The starting design is a 125-residue nanobody that lies across a mostly helical face of its target, a HEAT repeat domain-containing protein from Actinomycetes.

Target: MPVKAAAIVGCMTARELVDRFGRANAEERFQALRLLVPGKTESPVLGPFLLATANDVAEDDLVRVEAIRAIPLLDFTDPDLAVTCREALFRLVGEDEDWDVRNAAGCAVFDLPGAQDSIEPMRAMMAAEPEELVRENVSAAISLFLRRS

Starting nanobody: QVQLQESGGGLVQAGGSLRLSCAASGRGFEDYDIGWYRQAPGKEREFVATIYYNLMRYYADSVKGRFTISRDNAKNTVYLQMNSLKPEDTAVYYCAAGRTFWPGGELKREPDEYWGQGTQVTVSS

The two are predicted to dock like this:
Amino acid sequence: MPVKAAAIVGCMTARELVDRFGRANAEERFQALRLLVPGKTESPVLGPFLLATANDVAEDDLVRVEAIRAIPLLDFTDPDLAVTCREALFRLVGEDEDWDVRNAAGCAVFDLPGAQDSIEPMRAMMAAEPEELVRENVSAAISLFLRRS
Amino acid sequence: QVQLQESGGGLVQAGGSLRLSCAASGRGFEDYDIGWYRQAPGKEREFVATIYYNLMRYYADSVKGRFTISRDNAKNTVYLQMNSLKPEDTAVYYCAAGRTFWPGGELKREPDEYWGQGTQVTVSS
Repeated sequence: MPVKAAAIVGCMTARELVDRFGRANAEERFQALRLLVPGKTESPVLGPFLLATANDVAEDDLVRVEAIRAIPLLDFTDPDLAVTCREALFRLVGEDEDWDVRNAAGCAVFDLPGAQDSIEPMRAMMAAEPEELVRENVSAAISLFLRRS
Repeated sequence: QVQLQESGGGLVQAGGSLRLSCAASGRGFEDYDIGWYRQAPGKEREFVATIYYNLMRYYADSVKGRFTISRDNAKNTVYLQMNSLKPEDTAVYYCAAGRTFWPGGELKREPDEYWGQGTQVTVSS
């Protein structure tokens, strides 16, 4: 018999998540972001929050990774948000000291609107990427994007 | 829906190795992200490693270089190879599955998550 966790009734609003985040321990923050299903109107609150978490070098690296993975789940009806998120993810790929963060950011770019335009710039960045696993994962993300397009 | 069953746990001396398996049944295994989590007595459950549907992998810092996650979609199974085991790796290890998908080209996440019942790993000095 499968063991299914009770549906996480953590249908916390975006505001509730943000308000409680600072009081949670790292595992609680990780789980909250891993399970986040953004509502359609929540991007104005969640966008800045996820970007701030992704950029917080003092934060637990797995929490940062899950914030990054959640960014493409946002509603991108506002094209400025899509541009802001894409730019932030490319900055993390090029500059972050933690290869798990670079890995997550490089892959997440290909779940954003306009991912086709990111392929050649990302391939150029991967030529300088020292971690083989990051290069492999980003290559896989590009391949998957191209197959589903 | 997916049903998960862990196996491969046991007692091992420090420095030893174990290979855990997470066997999945049900439809659509290839669409699931599968992760390993562990919980030691008196501690909160913590992330160990995840492998996504596209083979992207992550590891907790405490296991990097020692543990390797992999998947075999033909056998509907995810593996966790654990090398250079330490007493602090002692825990019940769980696998968990979540699904992401692209309806109409937009990334979506299913709210439901599925867990196995766990397998005990004990590392003695």

Every structure and binding outcome here is computed, not measured. Residues are numbered sequentially along each chain, without an antibody numbering scheme.

The nanobody uses its framework as well as its three CDR loops. Framework residues Y37 and F47 meet the target around F30, R34 and L62, while D33 in CDR1 forms a salt bridge with target R69. CDR2 spreads over the helices bearing target V65, C107 and L144, and CDR3 reaches from target R34 across to D111 and R148. This design is the current lead as the trials begin.

## Trial 1: L107→F/D112→F

Both mutations fall in CDR3. L107 rests against target P72, L73 and D111, while D112 has no steady partner. The predicted verdict on this variant is strongly detrimental. No reliable bound pose emerges. A phenyl ring may be too bulky for the leucine's niche, but the two mutations cannot be separated.

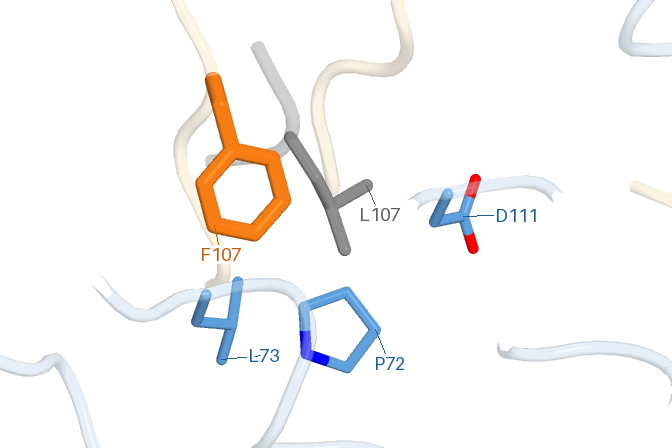
L107→F overlaid on the earlier pose beside target P72, L73 and D111, with the old side chain gray, the new one orange and target residues blue. Dashes in these pictures mark polar contacts in a single prediction; the text follows the consensus of the predictions, so the two can differ.

## Trial 2: N54→R

N54 in CDR2 only grazes target A140 and L144. N54→R is predicted to be a large loss for binding. The nanobody can no longer be placed with confidence. Arginine is long and positive, so it could crowd this helix or be repelled by nearby target R147.

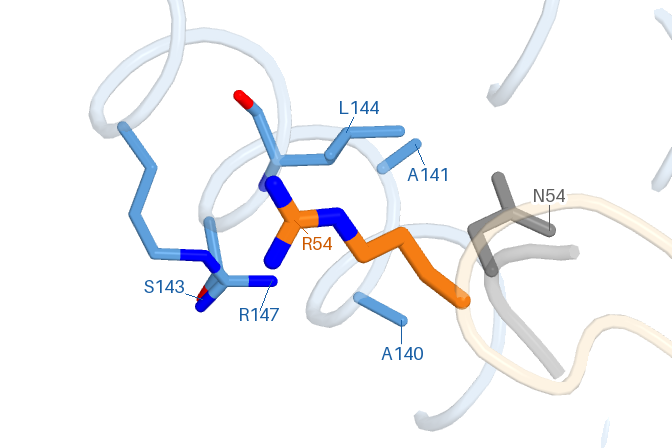
N54→R overlaid on the earlier pose, near target A140, L144 and R147.

## Trial 3: W102→F

W102 in CDR3 hydrogen-bonds to target D111 and leans on R148. With phenylalanine here, the nanobody is expected to bind much as before, so tryptophan stays. F102 lies against both target residues without the hydrogen bond, and binder M56 picks up target R69. Aromatic packing appears to be enough.

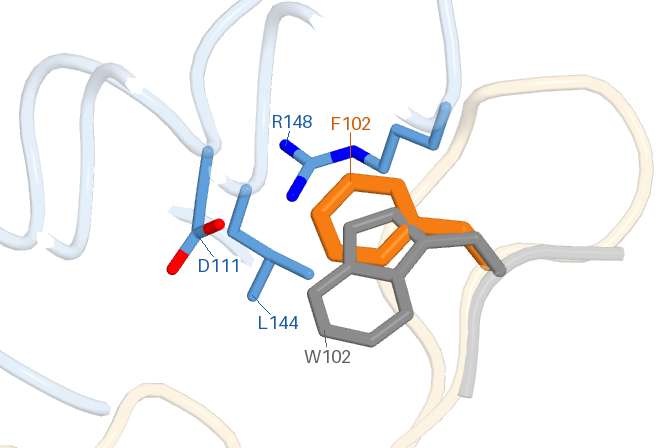
W102→F with target D111, L144 and R148.

## Trial 4: G98→Q

G98, at the start of CDR3, has no side chain and no steady contact. With G98→Q, the modelled association with the target seems to improve, and this variant becomes the current lead.

Q98 only brushes target R34 and L35. Elsewhere, binder M56 gains contact with target R69, N103 and A104, while binder W102 loses its hydrogen bond to target D111. The benefit may be indirect, since replacing a flexible glycine can steady a loop and adjust how the whole domain sits.

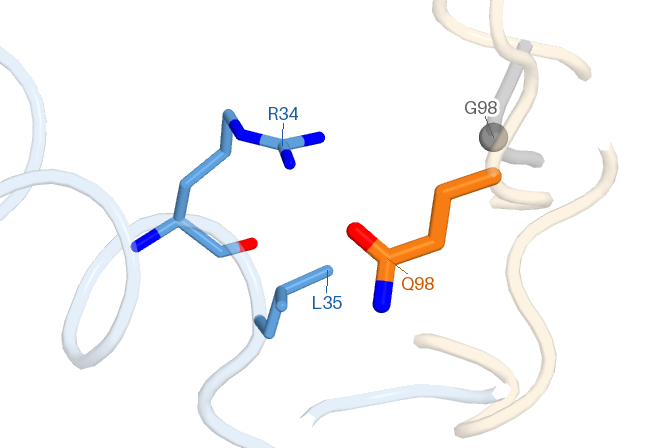
G98→Q beside target R34 and L35.

## Trial 5: W102→Y

In the current lead, W102 simply rests on target R148. Once tyrosine takes its place, binding is expected to stay level, and the mutation is not kept. Y102 packs against target D111 and R148 and hydrogen-bonds to both. Those bonds may only repay the cost of taking polar groups out of water.

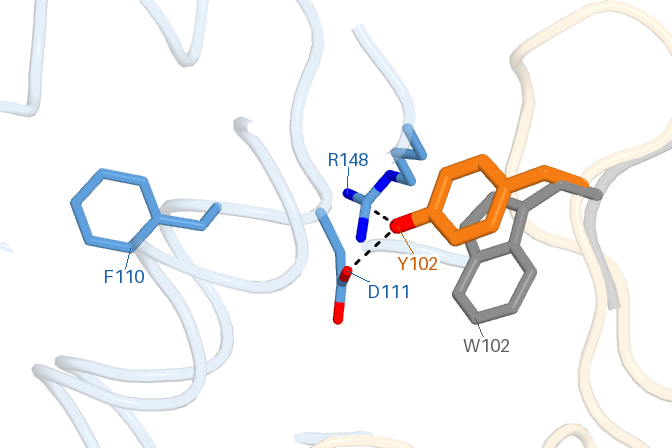
W102→Y with target F110, D111 and R148.

## Trial 6: R109→G

R109 in CDR3 hydrogen-bonds to the backbone of target L33, R34 and L36 and lies against V37 and L73, though it also sits near the like-charged target R69. In the glycine mutant, predicted binding is sharply diminished. No dependable pose remains. The arginine probably caps the exposed carbonyls at the end of a target helix, which glycine has no side chain to reach.

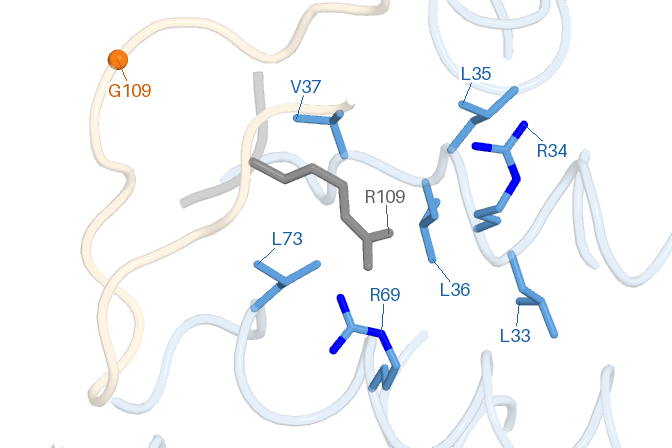
R109→G overlaid on the earlier pose, with target L33 through V37, R69 and L73.

## Trial 7: R57→Y

R57 in CDR2 forms a salt bridge with target E136, and its backbone hydrogen-bonds to target N103. The computed verdict on R57→Y is inconsequential, leaving the current lead unchanged. Y57 gives up both interactions and settles against target L133, plausibly an even trade of polar contacts for nonpolar ones.

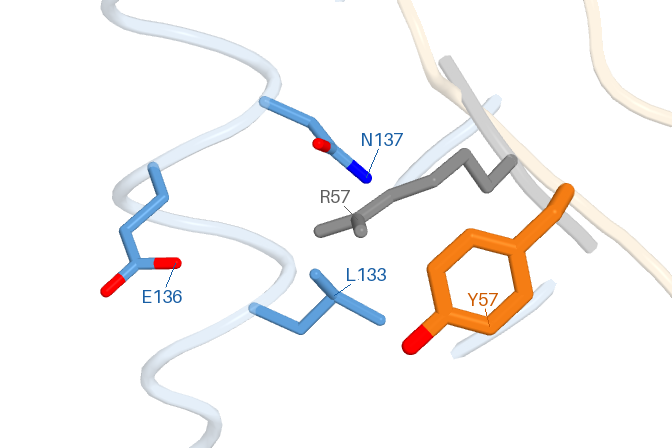
R57→Y near target L133, E136 and N137.

## Trial 8: Y52→W

Y52 in CDR2 hydrogen-bonds to target E66 and lies against R69. Y52→W is binding-neutral in the prediction and is not carried forward. W52 keeps the packing but loses the hydrogen bond. The backbone of binder R57 gains a bond to target N137, binder K64 meets target W99, and binder M56 leaves target R69. These small shifts may cancel out.

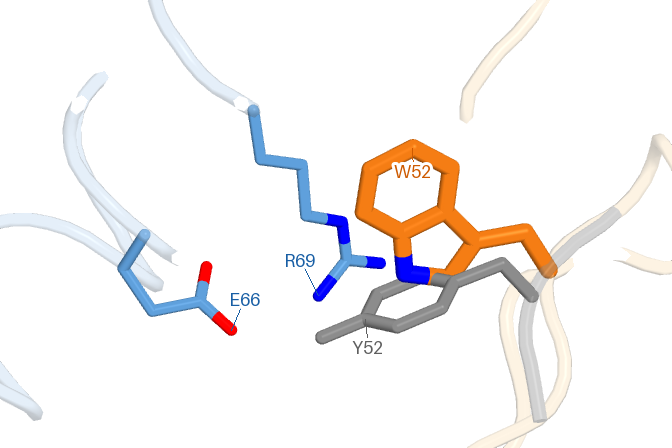
Y52→W beside target E66 and R69.

## Trial 9: R109→Q

Glutamine replaces the CDR3 arginine that bonds to the backbone of target L33, R34 and L36. The nanobody is now predicted to bind far less readily. It finds no convincing pose. Glutamine can donate hydrogen bonds, but it is shorter and neutral, which suggests that the site needs arginine's reach, its charge or its broad fan of donors.

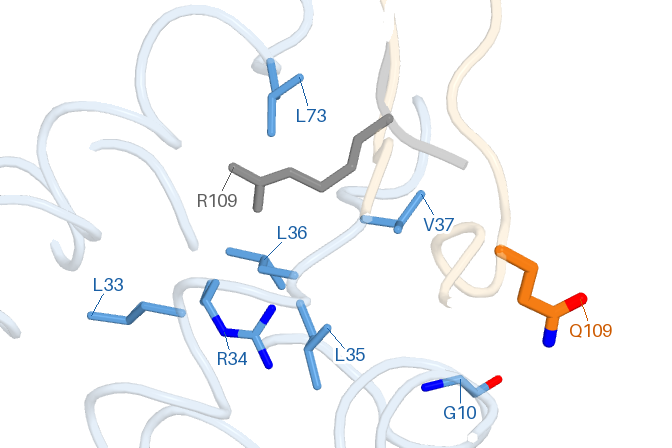
R109→Q overlaid on the earlier pose, with target L33 through V37 and L73.

## Trial 10: E113→I

E113, near the end of CDR3, forms a salt bridge with target R34 and touches L35. With E113→I, the modelled association seems to deteriorate. I113 still meets target L35 but cannot pair with the arginine, and binder M56 loses target N103 and A104. The missing charge pair is the likeliest cause.

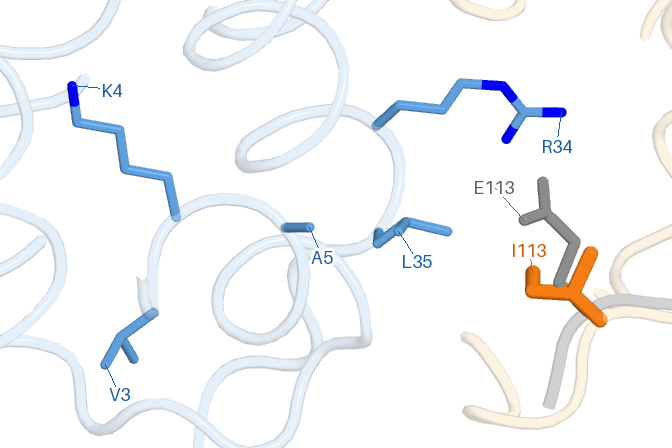
E113→I with target R34, L35 and V3 through A5.

## Trial 11: D112→E

D112 in CDR3 makes no lasting contact with the target. Once it is lengthened to glutamate, binding is expected to stay level with the current lead, which is retained. E112 finds no partner either, so keeping the charge and adding a methylene probably changes little that the target can sense.

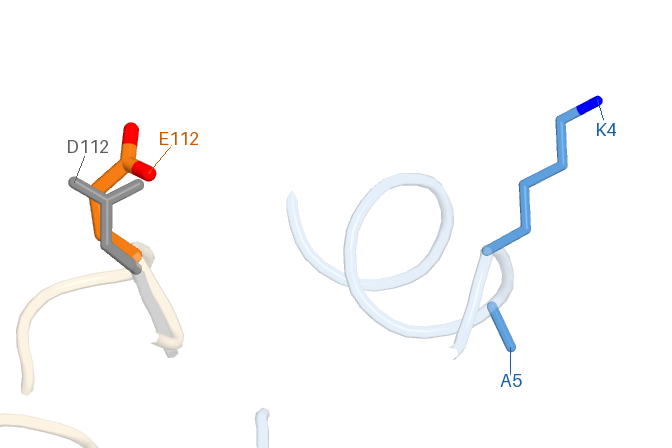
D112→E near target K4 and A5.

## Trial 12: R57→K

Lysine keeps the positive charge of R57, which pairs with target E136 and bonds through its backbone to target N103. In this mutant, predicted binding is preserved, and the current lead stands. K57 has no steady target contact at all. Together with the tyrosine variant, this suggests that the salt bridge contributes little.

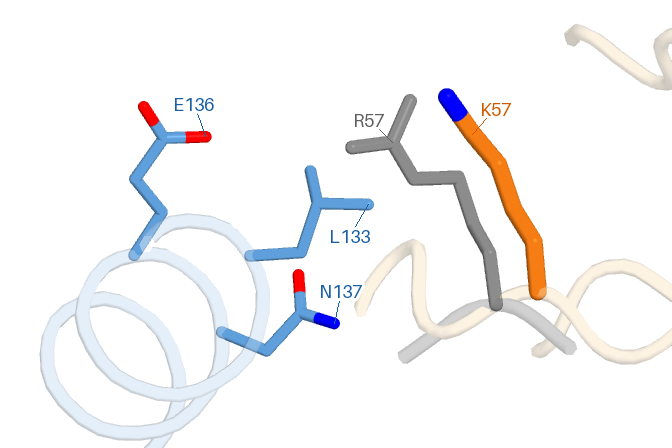
R57→K near target L133, E136 and N137.

## Trial 13: E113→F

An aromatic ring replaces the CDR3 glutamate that pairs with target R34 and touches L35. The predicted verdict on this variant is detrimental. F113 lies against both target residues, but the salt bridge is gone. As with isoleucine, nonpolar contact seems a poor substitute for a negative charge facing that arginine.

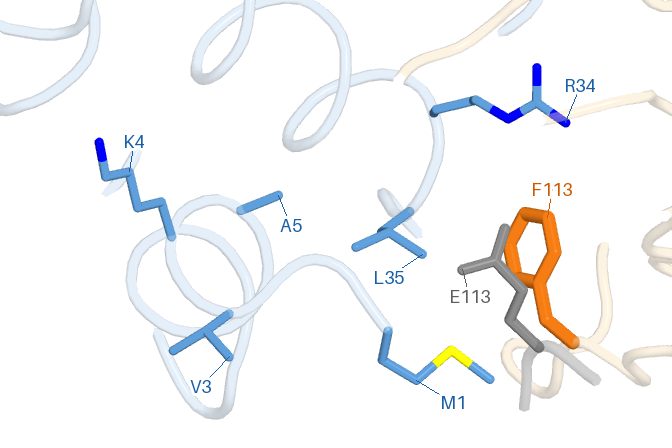
E113→F with target R34, L35, M1 and V3 through A5.

## Trial 14: Y52→L/R109→L

Leucine replaces both Y52, which contacts target E66 and R69, and R109, which bonds to the target backbone and rests on target V37 and L73. The pair is a large predicted loss for binding. No trustworthy pose is found. Leucine cannot make either side chain's hydrogen bonds. Given the other mutations at 109, losing the arginine could be enough, though Y52→L may contribute.

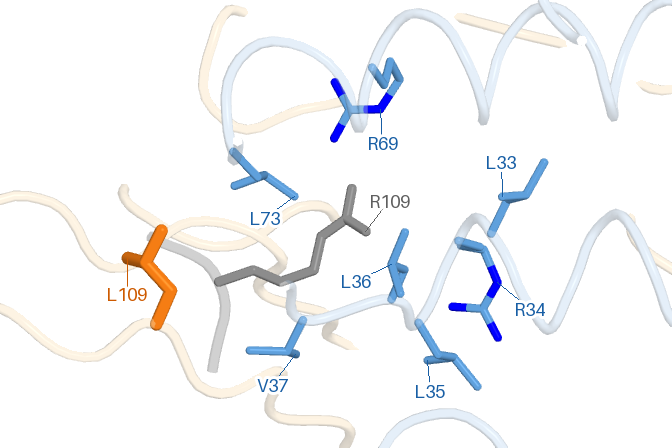
R109→L overlaid on the earlier pose, with target L33 through V37, R69 and L73.

## Trial 15: Q98→E

Q98 in CDR3 lightly touches target R34 and L35, and glutamate offers nearly the same shape with a negative charge. The nanobody is now expected to bind less readily.

E98 packs against target R34 and forms a salt bridge with it, and binder R45 reaches target P2, while binder M56 loses target N103 and A104. The local contacts do not explain the decline. One possibility is that E98 competes with binder E113 for the same arginine and shifts the nanobody's seating.

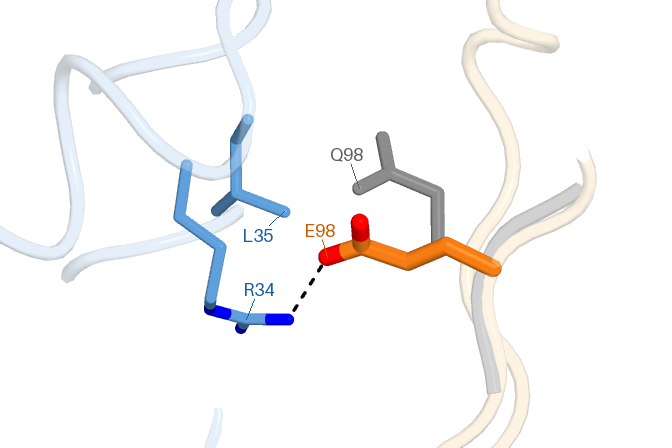
Q98→E beside target R34 and L35.

## Trial 16: R57→T/W102→Y

R57 in CDR2 engages target E136 and N103, and W102 in CDR3 rests on target R148. With R57→T/W102→Y, the modelled association seems to improve. Both mutations join Q98 in the current lead.

T57 keeps the backbone bond to target N103 without the salt bridge, and Y102 packs against and hydrogen-bonds to target D111 and R148. Binder K64 gains target W99, while binder M56 loses target R69. W102→Y was neutral alone and R57→T has no separate trial, so the gain could come from the compact threonine or from the combination.

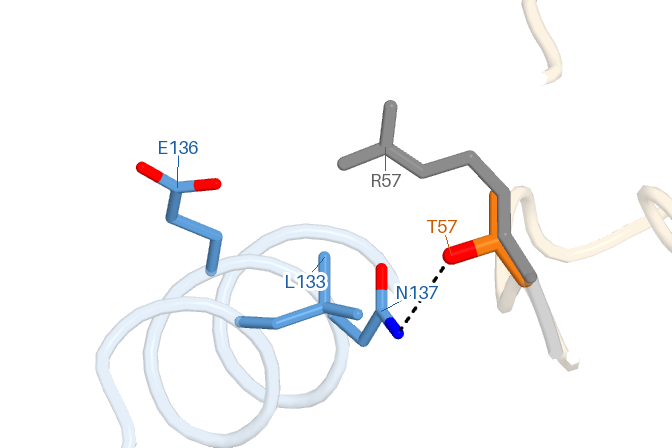
R57→T near target L133, E136 and N137.

## Trial 17: Y58→L

In the current lead, Y58 of CDR2 lies against target L62, V65 and D100, and hydrogen-bonds to target D61 and the backbone of L62. Once leucine is in place, binding is expected to increase, making this variant the current lead.

L58 keeps the same packing partners without the hydrogen bonds. Binder Y37 loses target F30, and binder M56 loses target N103, so added contacts cannot explain the gain. A smaller aliphatic side chain may fit the nonpolar patch at target L62 and V65 more comfortably, with no hydroxyl to bury.

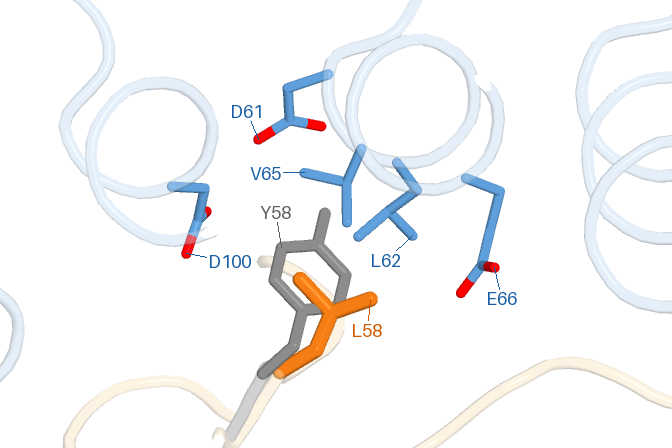
Y58→L among target D61, L62, V65 and D100.

## Trial 18: Y53→D

Y53 in CDR2 now hydrogen-bonds to target D111 as well as resting on L144. In the aspartate mutant, predicted binding is diminished. D53 has no steady partner, binder L55 loses target A140, and binder T57 loses a backbone bond to target N137, although binder M56 regains target N103. Aspartate probably lacks the reach to cover target L144, and target D111 may repel it.

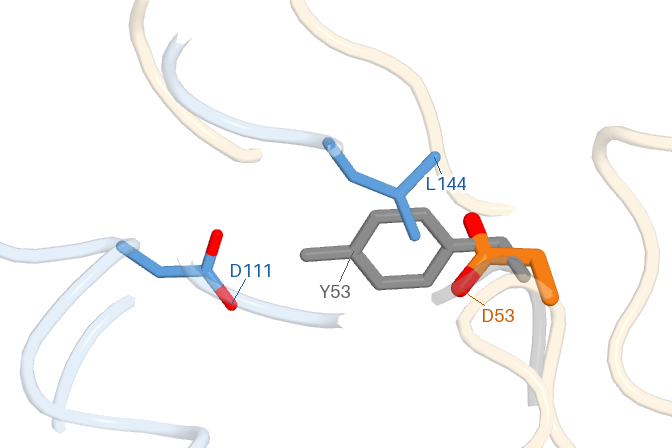
Y53→D with target D111 and L144.

## What the target wants

The best design is the lead from trial 17, carrying R57→T/Y58→L/G98→Q/W102→Y. It is predicted to bind far better than the starting nanobody, and its interface is modelled with confidence.

Final nanobody: QVQLQESGGGLVQAGGSLRLSCAASGRGFEDYDIGWYRQAPGKEREFVATIYYNLMTLYADSVKGRFTISRDNAKNTVYLQMNSLKPEDTAVYYCAAQRTFYPGGELKREPDEYWGQGTQVTVSS

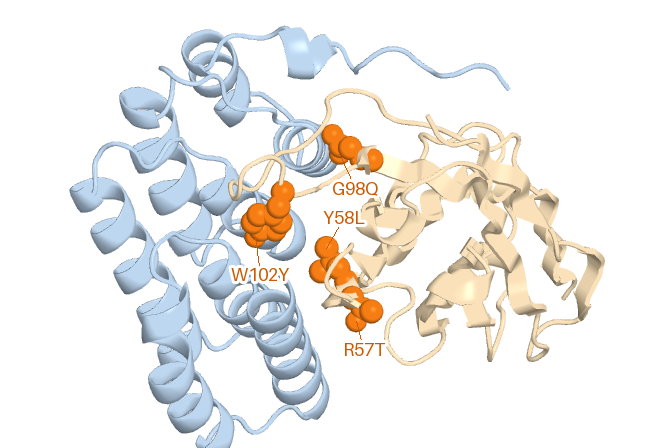
The final complex, with the target pale blue, the nanobody pale orange and the side chains of T57, L58, Q98 and Y102 as orange spheres.

Above all, the predictions favor arginine at binder position 109, bonded to the backbone of target L33, R34 and L36. They also favor glutamate at 113 facing target R34, tyrosine at 53 spanning target D111 and L144, and leucine at 58 on target L62 and V65. At 98, neutral glutamine fares better than glycine or glutamate.

Binder positions 52 and 102 tolerate the aromatic swaps tried, 112 accepts either acid, and 57 does not seem to need its salt bridge, with T57 and Y102 favored as a pair. Binder D33, Y37, F47, M56 and K64 also line the interface, but their preferences are untested.

The predictions argue against replacing R109, putting a hydrophobic residue at 113, adding an acid at 53 or 98, or placing arginine at 54. They also disfavor phenylalanines at 107 and 112 together. Extra hydrogen bonds and salt bridges are an unreliable guide on this surface, where their predicted value depends on where they sit.